# Mutations in a nanobody designed against a DUF2325 domain-containing protein

The target is a DUF2325 domain-containing protein from Sandaracinus amylolyticus.

Target sequence: MRLALIGGISRSADTYRKLAGDMGHALEVHDGEVGGRGSVGLRSVIARADVVLVLTDVNSHGAVGIARREAREAGKPAVLLRRCGLARLRALLETL

Starting nanobody (VHH): EVQLVESGGGVVQPGGSLRLSCVASRISLGNRVVAWYRQTPGNQRDWLATILRKDILVYADSVKGRFTVSRDNAKNTVYLQMNSLRPEDTALYYCRDMLDNYWGQGTLVTVSS

Residues are numbered sequentially along each chain, not by an antibody scheme. Every structure and outcome here comes from computation, and none has been measured.

The site spans the target's two chain ends, M1 and L96, the helix residues E94 and T95, and a stretch from R68 to V79. In the starting design, the nanobody's CDR2 lies against E94, T95, L96 and V79, while CDR1 reaches M1 and L96 and CDR3 reaches P77. From the framework, Y37 hydrogen-bonds to the backbone of target G75, W47 rests on G75, K76 and P77, and D61 forms a salt bridge with R68. All mutations are in the nanobody, and each round is built on and compared with the best design so far.

Round 1. M98Y, in CDR3, has a negative predicted effect. M98 lies against target P77, whereas the tyrosine variant has no reliable binding pose. A rigid aromatic ring may fit poorly where a flexible chain sat. The starting design is retained.

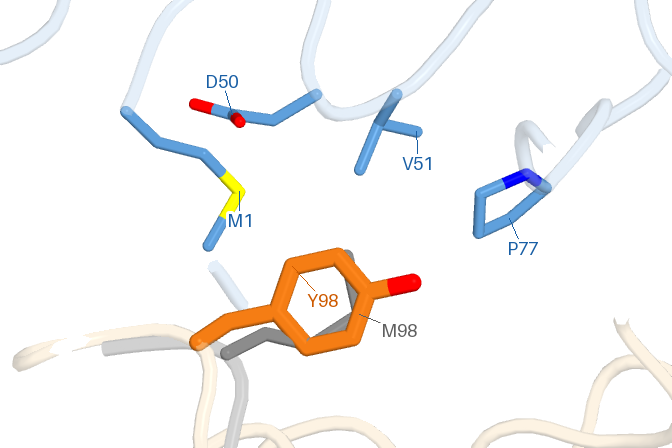
M98Y near target M1, D50, V51 and P77, with the old side chain gray, the new one orange and target residues blue. Only one of the repeated predictions is pictured each time, with dashes for its possible hydrogen bonds; some don't hold up in repeat predictions, and the text doesn't count them.

Round 2. G30S/V33A/V58L underperforms in silico and is dropped. In CDR1, G30 has no stable target contact and V33 rests on target M1 and L96, while V58 in CDR2 meets target V79. The variant cannot be placed with confidence, and this round does not separate the three mutations.

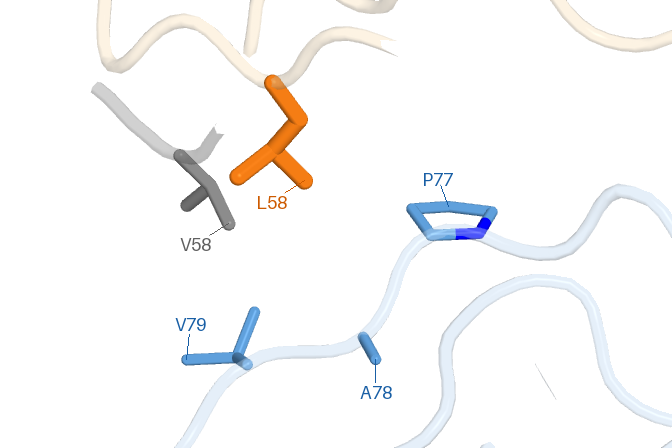
V58L beside target P77, A78 and V79.

Round 3. L52W, in CDR2, gives a large predicted loss. Leucine fits against target T95 and L96 at the end of the chain, but with tryptophan no dependable pose emerges. The indole is probably too bulky for this spot, and L52 stays.

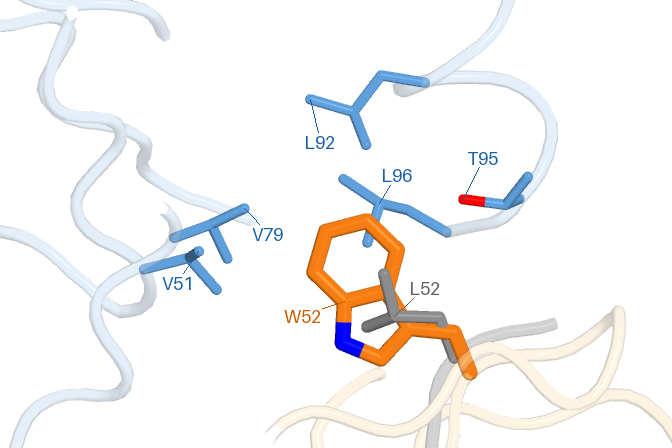
L52W among target V51, V79, L92, T95 and L96.

Round 4. V33A alone is expected to be a weaker binder and is not kept. Alanine lacks the two methyl groups with which valine reaches target M1 and L96, and the pose becomes uncertain. Lost nonpolar contact is a likely cause, and this mutation could be enough to account for round 2.

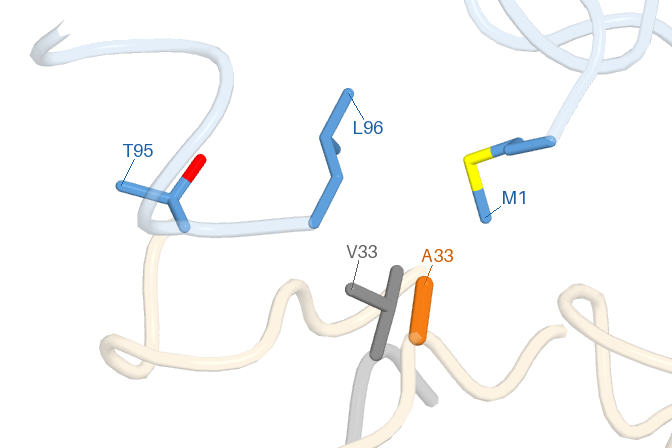
V33A next to target M1, T95 and L96.

Round 5. I56V, in CDR2, has a positive predicted effect. Isoleucine sits against target T95, and valine, one carbon shorter, only grazes it. The contacts do not explain why this helps. The variant becomes the best design so far.

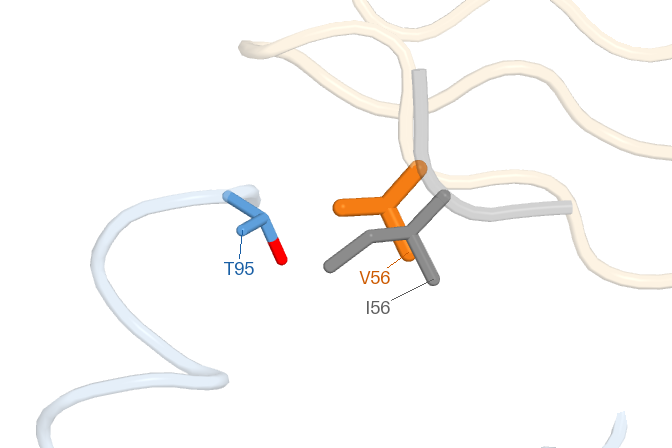
I56V beside target T95.

Round 6. L52F/V56I/M98R underperforms by a wide margin in silico and is discarded. It puts a ring in place of the leucine on target T95 and L96, reverses round 5, and adds a charge where M98 touches target D50 and P77. Arginine could in principle pair with D50, but no trustworthy pose is found. The loss cannot be assigned to any one mutation.

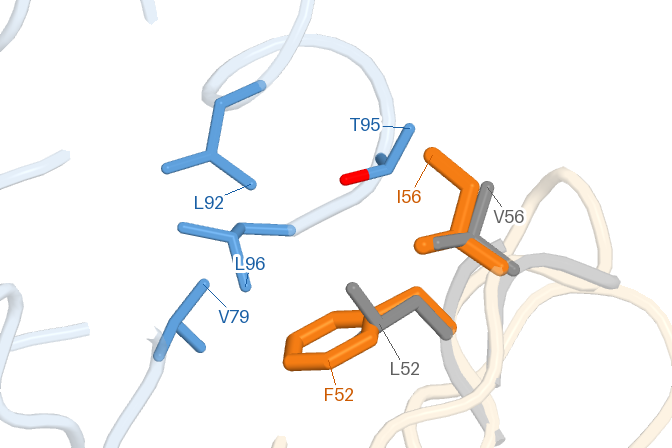
L52F and V56I near target V79, L92, T95 and L96, with the variant laid onto the earlier design's pose.

Round 7. L52Y is expected to be a much weaker binder, so leucine is again retained. The fit against target T95 and L96 gives way to an unresolved pose. All three aromatic residues tried here appear in variants with large predicted losses, two of them as single mutations, which suggests that the space suits a smaller aliphatic side chain.

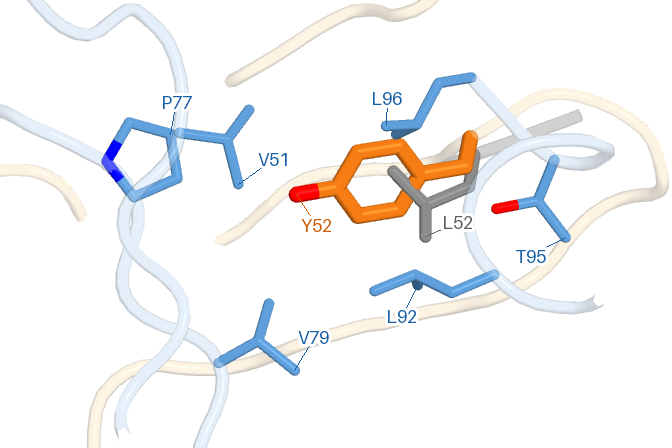
L52Y among target V51, P77, V79, L92, T95 and L96.

Round 8. M98I yields a large predicted gain and joins I56V in the best design so far. Isoleucine touches the same target residues as methionine, D50 and P77, but its surroundings shift. Nanobody Y37 now rests on target G75 and L99 on target M1, while W47 loses target K76. A compact, branched side chain may seat this part of the interface better than flexible methionine or bulky tyrosine.

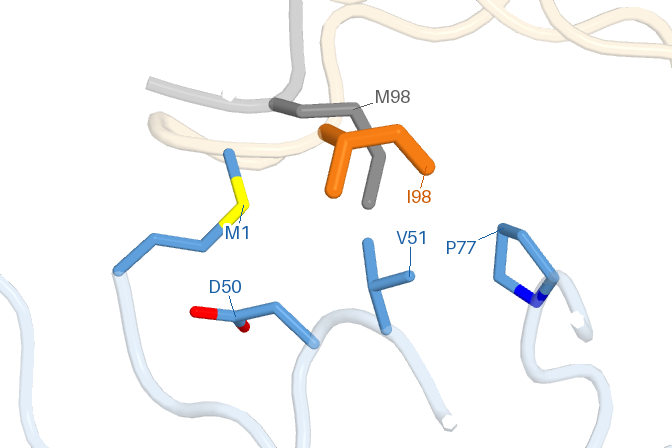
M98I near target M1, D50, V51 and P77.

Round 9. V58F has a strongly negative predicted effect and is not carried forward. Phenylalanine keeps valine's contact with target V79 and extends to target L92. Added hydrophobic contact would ordinarily look favorable, so the contacts leave this loss unexplained.

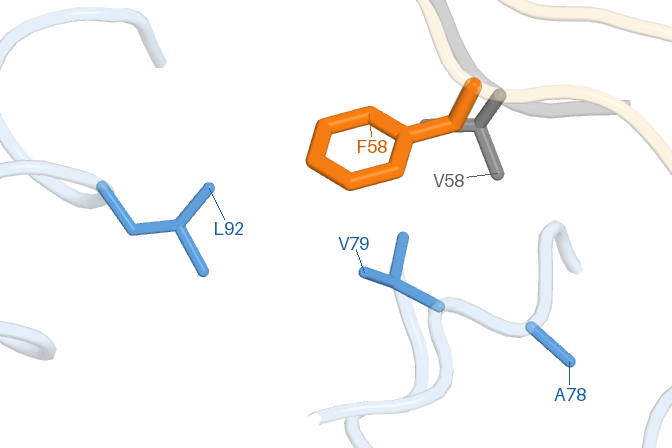
V58F beside target A78, V79 and L92.

Round 10. T50I, in CDR2, gives a predicted loss and is set aside. Threonine only brushes target P77, whereas isoleucine lies firmly against it. At the same time, nanobody I98 loses P77 and picks up target M1. The two isoleucines may compete for the proline, so that one contact is traded for another.

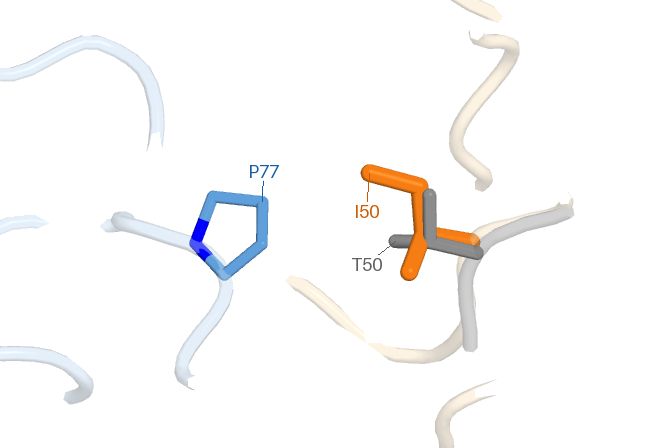
T50I next to target P77.

Round 11. R53S, in CDR2, underperforms heavily in silico, and arginine stays. R53 hydrogen-bonds to the backbone of target E94 and L96, lies against T95, and makes a main-chain hydrogen bond with that residue. The serine variant adopts a different pose, in which S53 makes only glancing contact with target P77. Arginine's reach and multiple hydrogen-bond donors probably anchor the nanobody to the end of the target chain.

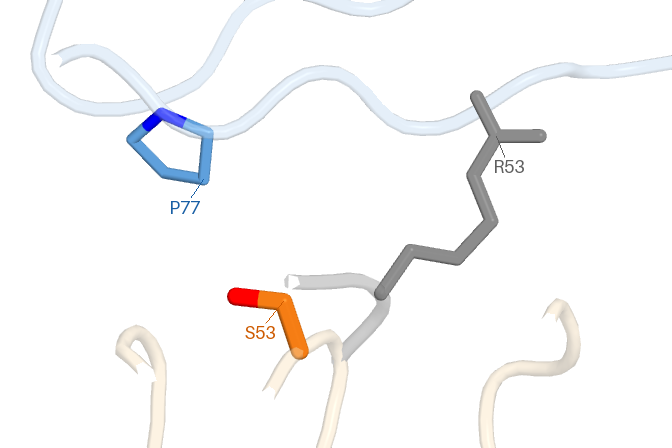
R53S and target P77, with the old binder laid onto the new pose.

Round 12. N31T/V56I/I98M is expected to bind much more weakly and is dropped. Position 31 in CDR1 has no stable target contact with either residue. Position 56 lies on target T95 both before and after, as does position 98 on D50 and P77. Elsewhere, nanobody W47 gains target G75, L99 loses target M1, and K64 comes close to the similarly charged target R68. The loss is consistent with undoing rounds 5 and 8, although no mutation is isolated here.

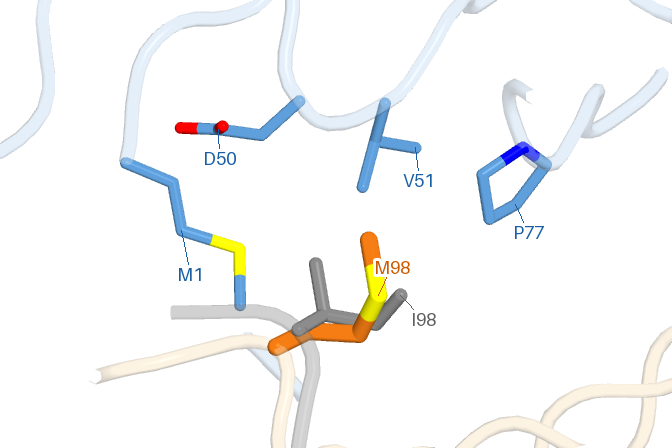
I98M near target M1, D50, V51 and P77.

Round 13. V33T produces a large predicted loss, and valine is kept. Threonine has nearly the same shape but swaps a methyl for a hydroxyl, and firm contact with target M1 and L96 fades to light contact with M1, T95 and L96. Nanobody R53 gains packing on L96, while I98 loses target P77. Together with V33A, this suggests that the position needs both valine's bulk and its nonpolar surface.

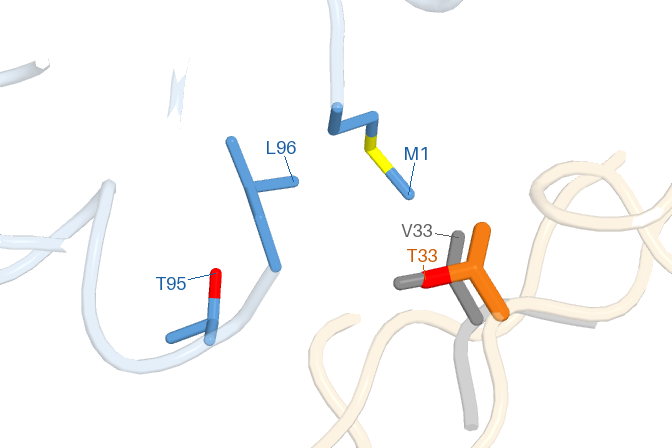
V33T next to target M1, T95 and L96.

Round 14. For V58K, the predicted effect is strongly negative. Valine's contact with target V79 is replaced by a pose too uncertain to interpret. A charged side chain is probably a poor match for this hydrophobic patch, and the round 8 design remains the best design so far.

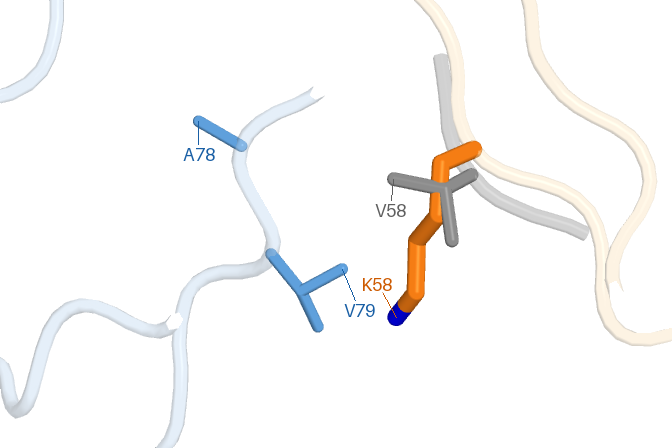
V58K beside target A78 and V79.

Round 15. T50I/K54R/V58F outperforms the best design so far in silico and replaces it. I50 settles on target P77, F58 spans target V79 and L92, and R54 preserves the salt bridge that lysine made with target E94. Framework W47 also gains contact with target A78. T50I and V58F each gave a predicted loss alone, so their value depends on context. They may fit only as a pair, or R54 may supply the benefit, but K54R is not tested by itself and the credit belongs to the set.

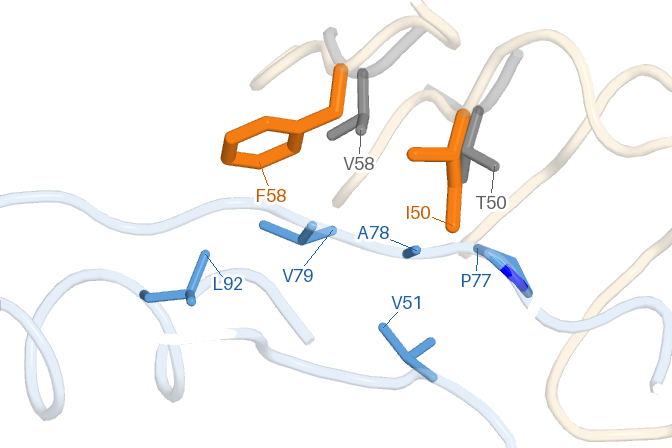
V58F and T50I near target V51, P77, A78, V79 and L92.

Round 16. F58I results in a large predicted loss and is not adopted. Isoleucine still touches target V79 but no longer reaches L92. With I50 and R54 present, the ring's longer reach appears to matter, although round 9 shows that touching L92 is not sufficient by itself.

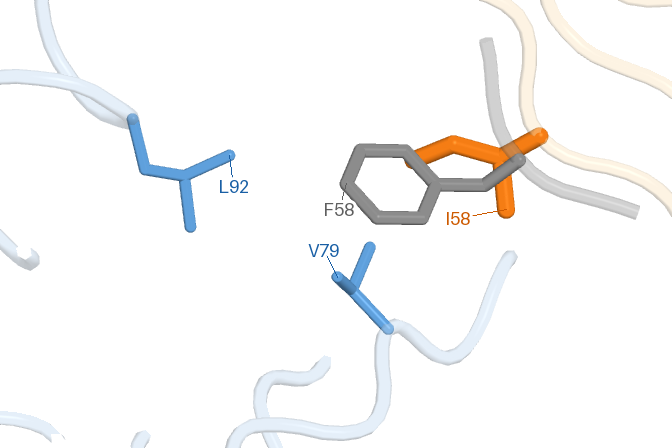
F58I beside target V79 and L92.

The best design overall is that of round 15, which carries T50I/K54R/I56V/V58F/M98I. It is expected to be a much stronger binder than the starting design, and its interface is predicted with confidence.

Final nanobody: EVQLVESGGGVVQPGGSLRLSCVASRISLGNRVVAWYRQTPGNQRDWLAIILRRDVLFYADSVKGRFTVSRDNAKNTVYLQMNSLRPEDTALYYCRDILDNYWGQGTLVTVSS

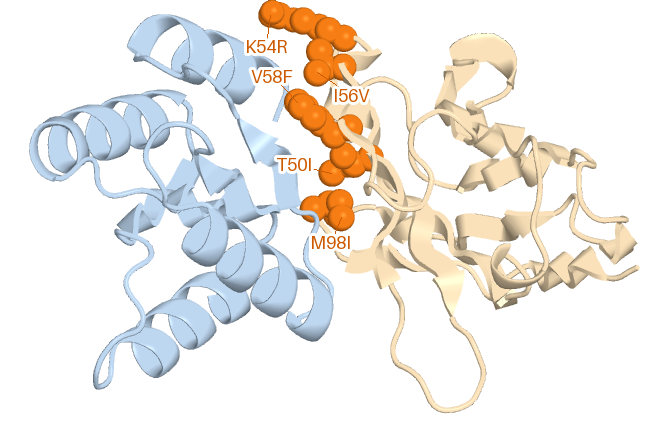
The whole final complex, with the target pale blue, the nanobody pale orange and the side chains that differ from the start as orange spheres.

Against this target, the predictions favor a binder that grips the end of the chain with both polar and nonpolar contacts. Arginine at nanobody position 53 hydrogen-bonds to the backbone of target E94 to L96, and a positive residue at 54 pairs with E94. Around them, aliphatic side chains of modest size are preferred: valine at 33 on target M1 and L96, leucine at 52 on T95 and L96, and valine at 56 on T95.

Across the rest of the site, the predictions favor isoleucine at 98, which in the final model lies against target D50, with L99 on target M1. Isoleucine at 50 on target P77 and phenylalanine at 58 on V79 and L92 are favored when introduced together with R54. The modelled interface also includes framework positions that were not varied: Y37 and Q44 hydrogen-bond to the backbone of target G75 and E73, respectively, W47 covers P77 and A78, and D61 pairs with R68.

The predictions disfavor aromatic rings at 52, tyrosine at 98, a smaller or more polar residue at 33, serine at 53 and lysine at 58. They also argue against adding I50 or F58 alone, or trimming F58 to isoleucine once the set is in place.